Reading a nanobody interface with an Imm33 protein

The target is an Imm33 domain-containing immunity protein from Bacillota, or possibly one domain of it. Its site spans strands, loops and a helical stretch, mixing hydrophobic and charged side chains.

The target sequence: MAATINSSYGACLVSKNIYNGKGKLKWCVREDSTRGVDNGWRFLSEIDSEEYLADSNNWCILAYESVIEIEPAVLAIYDMPVGTELTLMQEGKRKFFIDTNTGKEITLYK

Our starting binder, a nanobody: QVKLEESGGGSVQTGGSLRLTCAASGRSLFFYVIGWFRQAPGKEREFVSGISWRDGSTGYADSVKGRFTISRDNAKNTVDLQMNSLKPEDTAIYYCAAIRRVPSMDSLEPLTYWGQGTQVTVSS

Predicted structure:
Amino acid sequence: MAATINSSYGACLVSKNIYNGKGKLKWCVREDSTRGVDNGWRFLSEIDSEEYLADSNNWCILAYESVIEIEPAVLAIYDMPVGTELTLMQEGKRKFFIDTNTGKEITLYK
Amino acid sequence: QVKLEESGGGSVQTGGSLRLTCAASGRSLFFYVIGWFRQAPGKEREFVSGISWRDGSTGYADSVKGRFTISRDNAKNTVDLQMNSLKPEDTAIYYCAAIRRVPSMDSLEPLTYWGQGTQVTVSS
């Protein structure tokens, strides 16, 4: 993993459980940000507790491309606006996103 | 900025019930725990109940367990507190709060937002 964030897609925050392979990427949230390289995306794993996420040492900063290598599905959501809250679902081989608040499936073009 | 607006307060007799609603607006609540605090005259504000916006996990103060139930409606951006078997010691101003527990990259973002409060009065 590169220490320097040099990315055409920008940088994002990722749960260490995702980075270390201990949990699957499940939630995707795009926040407003005042830092120039930070694209606002936050990725959380299925196993993350509130206590785990409250500790800043349990997050890492990654290039967005690195998250795509871990979970290719996130390529499709890159351009979604600040305020987006998604849950990654899987039925068999099919992966898809739902709006976390409404439960409605999101239509995406790949 | 999150804005919180409480409703549902009022007066009831001992043993009665009330339902409080907290309506949130302004921005995503995903990283927030939404909760209720109360303050009786001459006392410090105390925790009553909270619910995680992300996964719905709940917490309750010992003094209200079994009598109060917190719930959320993510689509409506609301949190409700159902208060049953009310006692005179439940008399207080009830405040909704949104508490961010996850670190923020934006240092100007407040960690806690408060509503204006709603009065609950339980008579003997």

Every structure and effect here comes from comparing computer predictions of the interface, and nothing is measured. Each mutant is built on and judged against the parent sequence, the best design so far. Numbering is sequential along each chain. Changed residues always belong to the binder, and the residues they touch to the target.

Arg100 in CDR3 forms a salt bridge with target Glu31. Will the target be bound less tightly after changing Arg100 to Val? No, about as tightly, by prediction, and the parent sequence stays. Valine finds no steady contact, but the pose shifts and binder Arg27 pairs with target Glu31 and Glu85, perhaps compensating.

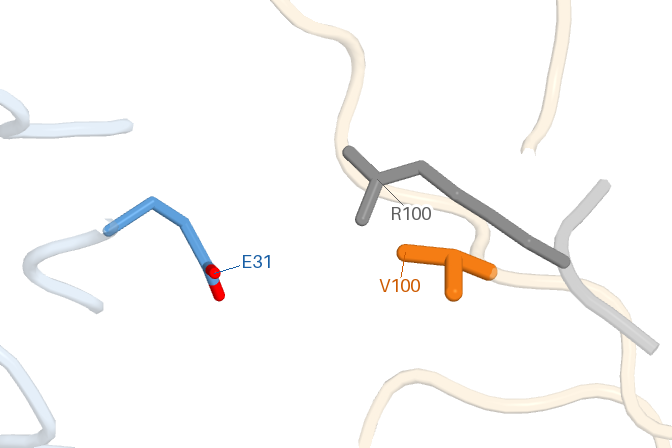
Arg100 to Val beside target Glu31, with the old side chain gray, the new one orange and the target blue. Here and below, any dashes link polar atoms that lie close in one sampled model; a bond that most other predictions lack is treated as absent in the text.

Phe31 in CDR1 lies against target Val29, Glu31, Arg42, Leu44 and Trp59. Does Phe31 to Leu weaken or strengthen the association? It is predicted to do neither, so Phe stays. Leucine reaches only Val29 and Glu31, suggesting that a smaller hydrophobic group suffices in this pose.

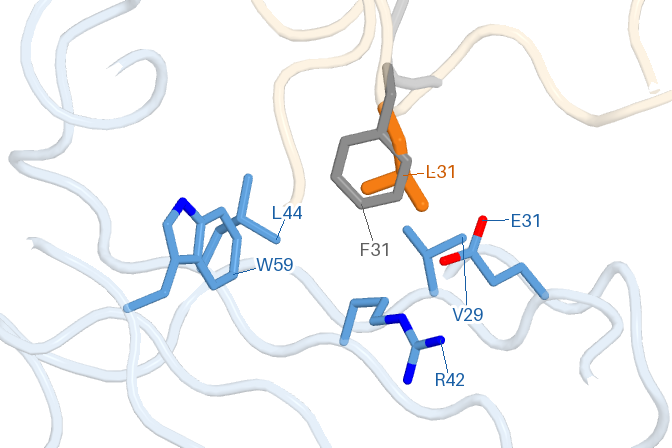
Phe31 to Leu, with target Val29, Glu31, Arg42, Leu44 and Trp59.

Met105 in CDR3 touches target Leu13 and Arg35. Would the Met105 to Phe mutant bind more weakly than the parent sequence, or more strongly? More strongly, the prediction says, and we carry it forward. The ring keeps Leu13 and trades Arg35 for Arg42 and Trp59. Its flat face probably suits these aromatic and guanidinium neighbours.

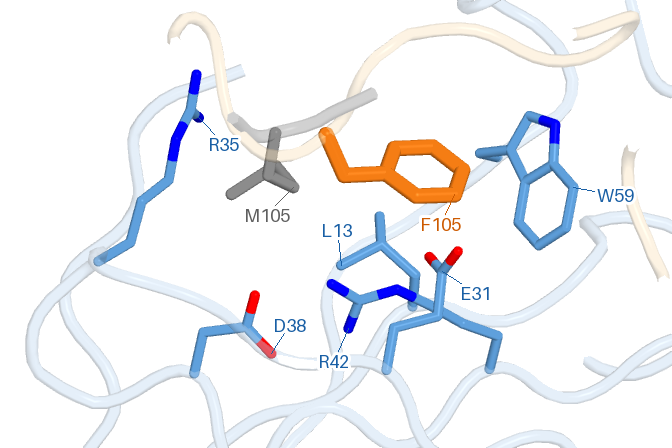
Met105 to Phe, with target Leu13, Arg35, Arg42 and Trp59.

Return to Arg100, paired with target Glu31. Is Arg100 to His harmful or helpful to the complex? Helpful, as modelled, and this becomes the parent sequence. Histidine hydrogen bonds to Glu31, and the pose shifts, bringing binder Ser28, Phe30 and Phe31 to target Asn101, Thr100 and Trp27, respectively. The gain may come from that reseating.

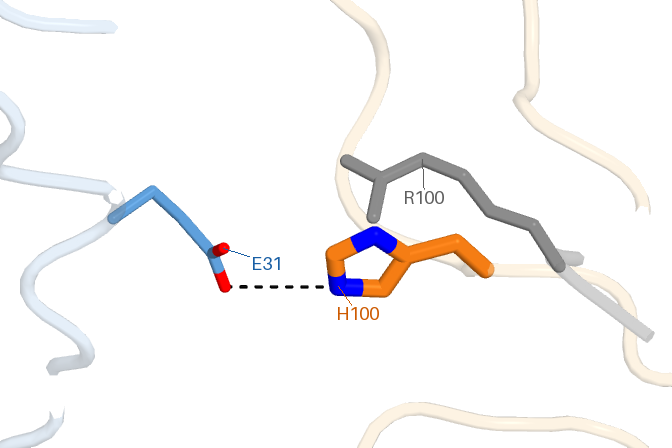
Arg100 to His, with target Glu31.

Phe105 now sits among target Ala11, Leu13, Val37, Asp38, Arg42 and Ile61. Is Phe105 to Tyr an upgrade? No, more of a predicted sidegrade, so Phe remains. Tyrosine keeps all those neighbours except Arg42. The ring seems to do the work, with the hydroxyl adding little.

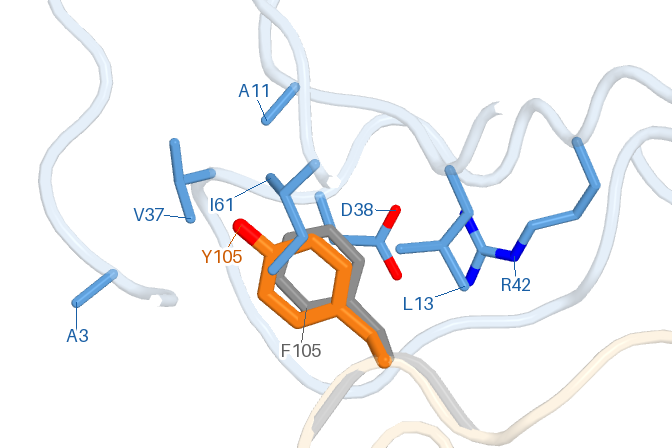
Phe105 to Tyr, with target Ala11, Leu13, Val37, Asp38, Arg42 and Ile61.

Arg54 in CDR2 rests on target Trp27, hydrogen bonds to the Asp48 backbone and forms a salt bridge with Glu50. Will the target be held less tightly after Arg54 to Tyr? Yes, far less tightly in the model, so we keep Arg. Tyrosine retains Trp27 and the backbone bond and adds Leu44 and Leu53. But Glu50 loses both the salt bridge and its hydrogen bond from binder Ser52, which extra packing apparently cannot repay.

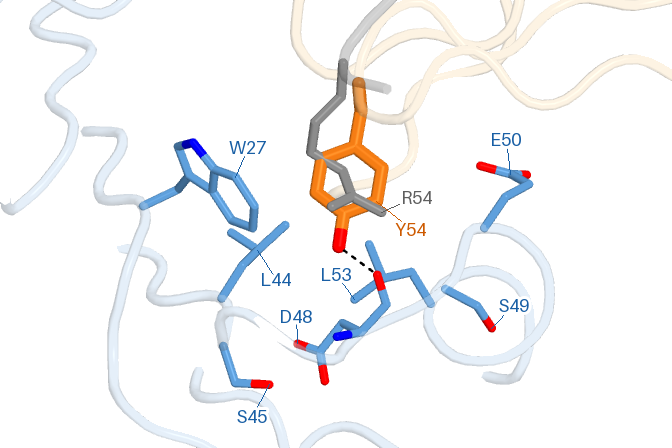
Arg54 to Tyr, with target Trp27, Leu44, Asp48, Glu50 and Leu53.

Arg101 in CDR3 also pairs with target Glu50, and lies along Leu53 and Ala54. Does Arg101 to Trp weaken or strengthen the association? It weakens the computed association and is dropped. Tryptophan touches Leu44, Glu50 and Leu53 without a salt bridge. Nearby CDR3 contacts rearrange, so its bulk may be awkward here.

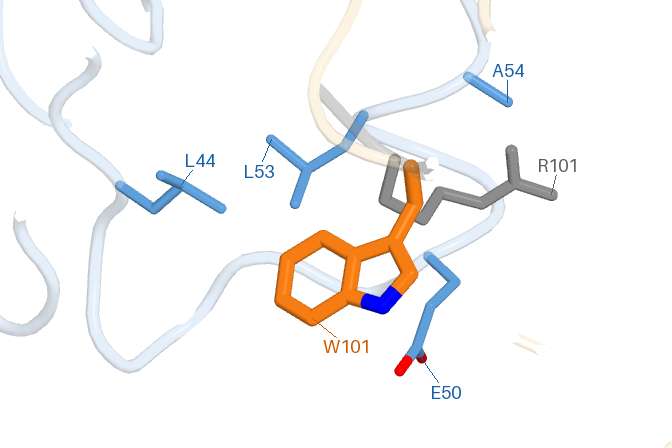
Arg101 to Trp, with target Leu44, Glu50, Leu53 and Ala54.

Pro103 in CDR3 nestles against target Leu13 and Trp59. Would Pro103 to Phe make binding weaker or stronger? Much weaker, by prediction, and Pro stays. Phenylalanine moves to target Ala54, Asp55 and Ser56, with a backbone hydrogen bond to Arg42, while binder Phe105 loses Val37 and binder Leu108 loses Leu13. Proline's compact, rigid ring probably shapes the loop for its neighbours.

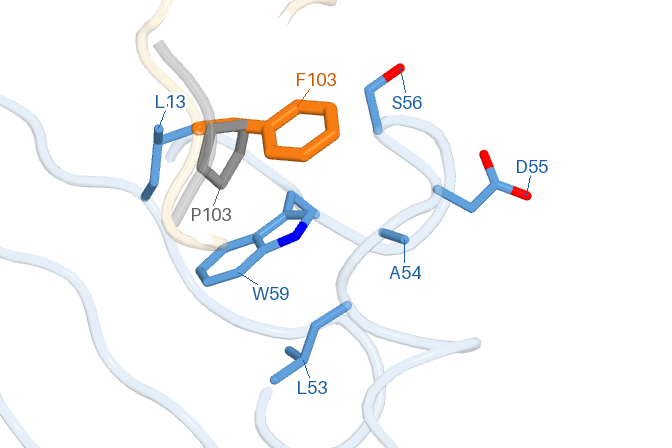
Pro103 to Phe, with target Leu13, Ala54, Asp55, Ser56 and Trp59.

Phe30 in CDR1 contacts target Trp27 and Thr100. Is Phe30 to Gln harmful or helpful? Very harmful to the modelled complex, so we discard it. Glutamine keeps only Thr100. A polar amide is likely a poor substitute for a ring against tryptophan.

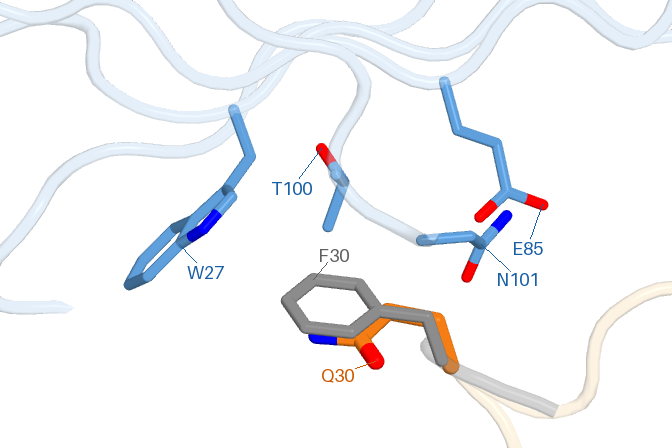
Phe30 to Gln, with target Trp27 and Thr100.

His100 hydrogen bonds to target Glu31. Is His100 to Phe an upgrade? No, the two are predicted to be about level, and His remains. Phenylalanine leans on Glu31 without that bond, which suggests that a ring matters more here than polar pairing.

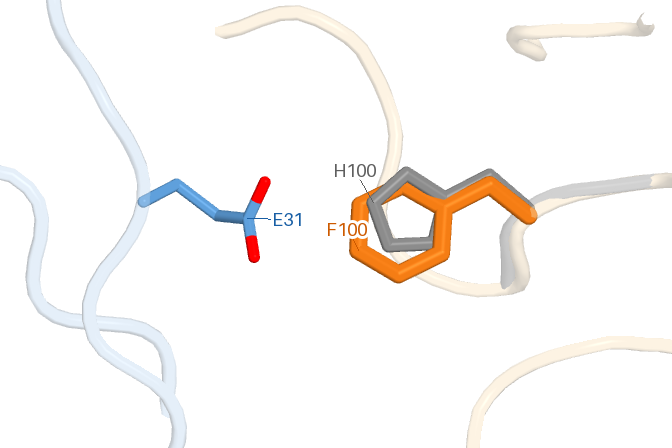
His100 to Phe, with target Glu31.

Consider again Arg54, spanning target Trp27, Asp48 and Glu50. Will the grip loosen after Arg54 to Leu? Yes, the predicted grip is far looser, and the change is dropped. Leucine touches only Trp27, and hydrophobic contact alone seems insufficient beside this acidic patch.

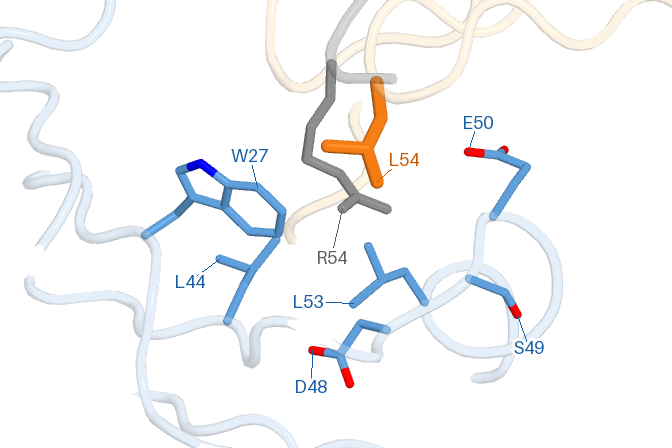
Arg54 to Leu, with target Trp27, Asp48 and Glu50.

Arg101 has its salt bridge to target Glu50 and its contacts with Leu53 and Ala54. Does Arg101 to Leu weaken or strengthen the association? Neither, as computed, so the parent sequence stands. Leucine still lies against Glu50 and Leu53. The salt bridge therefore looks dispensable, and its loss alone cannot explain the tryptophan result.

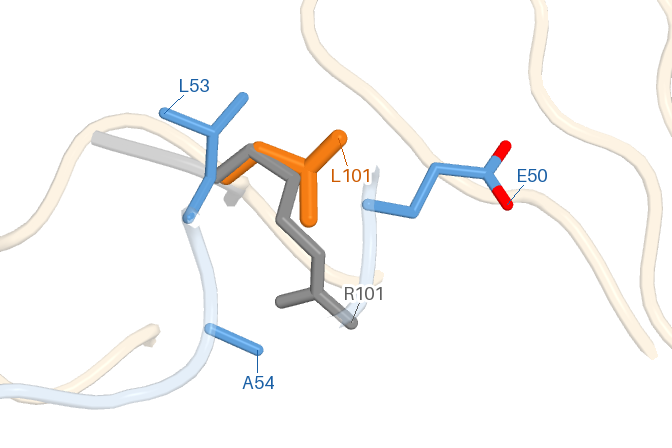
Arg101 to Leu, with target Glu50, Leu53 and Ala54.

Phe105 occupies the patch around target Ala11, Leu13, Val37 and Ile61. Would the Phe105 to Ile mutant bind more weakly or more strongly? It is expected to bind far more weakly, and Phe stays. Isoleucine leaves those residues and touches only Arg35 and Asp38. A short, branched chain apparently lacks the reach of an aromatic ring.

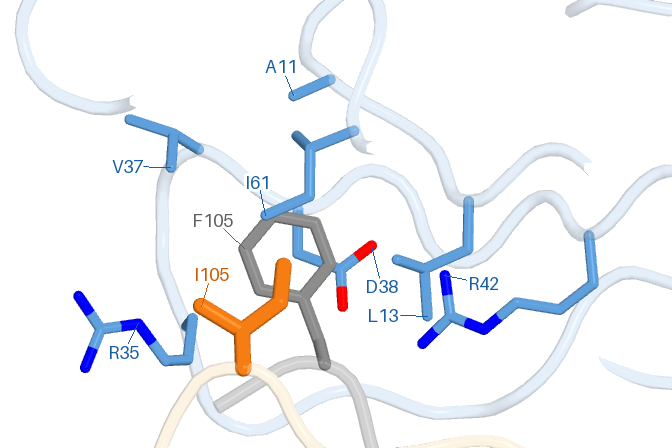
Phe105 to Ile, with target Leu13, Arg35, Val37, Asp38 and Ile61.

In the present pose, Phe31 covers target Trp27, Val29, Leu44 and Glu85. Does Phe31 to Asn harm or help the complex? The predicted harm is large, so we keep Phe. Asparagine exchanges that packing for a hydrogen bond to target Glu31, which loses its salt bridge with binder Arg27. Given the earlier tolerance of leucine, hydrophobic character is probably what counts.

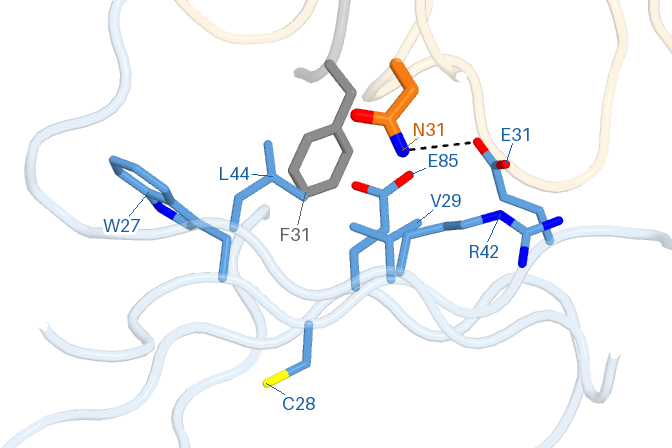
Phe31 to Asn, with target Trp27, Val29, Glu31, Leu44 and Glu85.

Arg54 offers its charged tip to target Asp48 and Glu50 while resting on Trp27. Is Arg54 to Lys an upgrade? No, a steep predicted downgrade, and Arg remains. Lysine keeps the charge but contacts only Trp27. Arginine's broad guanidinium seems necessary to engage backbone and carboxylate together.

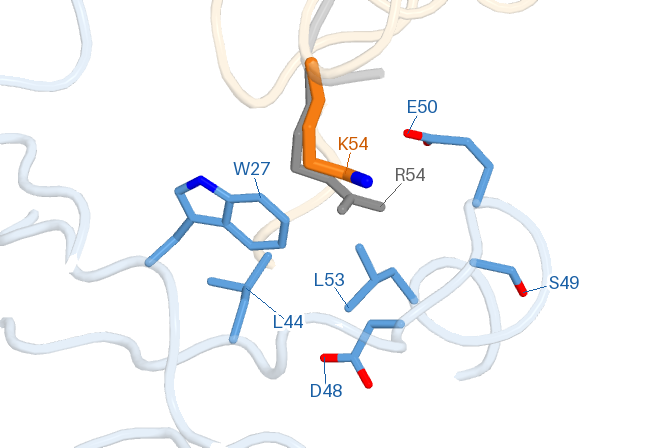
Arg54 to Lys, with target Trp27, Asp48 and Glu50.

Arg27 in CDR1 forms a salt bridge with target Glu31. Will the target be bound less tightly after Arg27 to Leu? Yes, far less tightly by prediction, so Arg stays. The mutant cannot be placed reliably on the target, leaving its contacts unknown. The charge pair may help fix the pose.

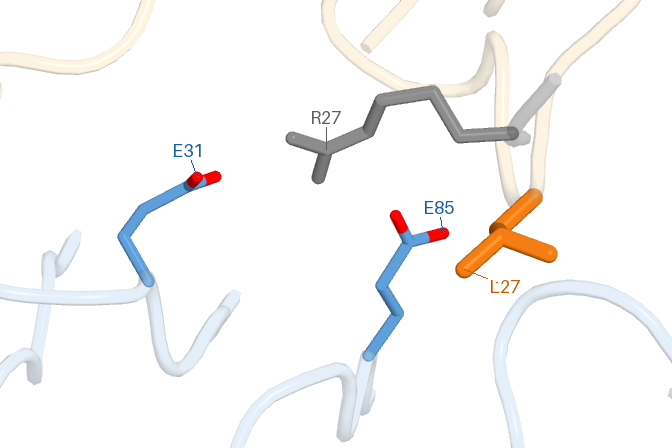
Arg27 to Leu, laid onto the parent sequence's pose, with target Glu31 and Glu85.

Arg101 still meets target Glu50, Leu53 and Ala54. Does Arg101 to Lys weaken or strengthen the association? It greatly weakens the modelled association and is set aside. Lysine touches Glu50 and Leu53 and hydrogen bonds to the Glu50 backbone in place of the salt bridge, while binder Asp106 loses its packing against target Arg35. These contacts do not readily explain why it fares so much worse than leucine.

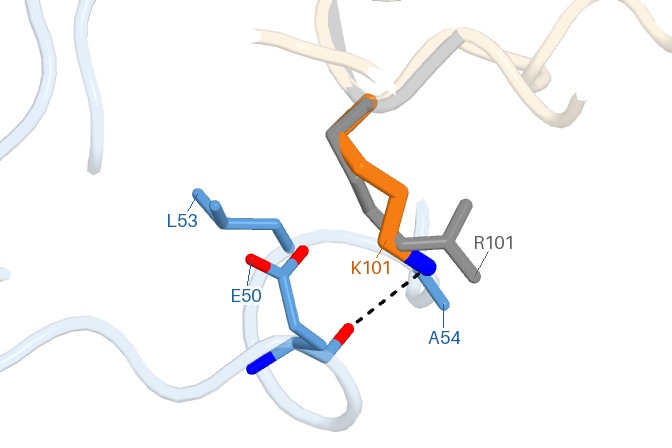
Arg101 to Lys, with target Glu50, Leu53 and Ala54.

The best design overall carries Met105 to Phe and Arg100 to His. It is predicted to be far better than the start, with a confidently modelled interface.

Its sequence: QVKLEESGGGSVQTGGSLRLTCAASGRSLFFYVIGWFRQAPGKEREFVSGISWRDGSTGYADSVKGRFTISRDNAKNTVDLQMNSLKPEDTAIYYCAAIHRVPSFDSLEPLTYWGQGTQVTVSS

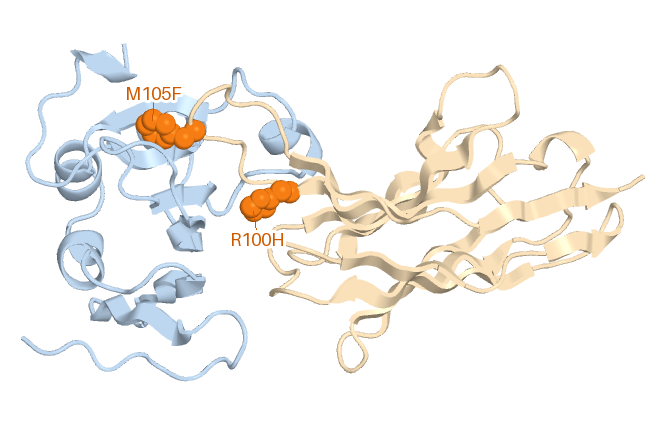
The whole final complex, with the target pale blue, the binder pale orange and the changed side chains as orange spheres.

So what does this target want? In CDR3, the predictions favor Phe or Tyr at binder position 105 against the patch around target Leu13, proline at 103, and a ring, His or Phe, at 100. In CDR1 they favor Phe at 30 and a hydrophobic side chain at 31 near target Trp27, with arginine at 27 facing target Glu31. In CDR2 they favor arginine at 54, linking target Trp27, Asp48 and Glu50. Binder position 101 accepts Arg or Leu.

The predictions argue against polar amides at binder positions 30 and 31, Leu at 27, Tyr or Leu at 54, Trp at 101, Phe at 103 and Ile at 105. They also disfavor lysine as a stand-in for arginine at both 54 and 101, where keeping the charge is not enough.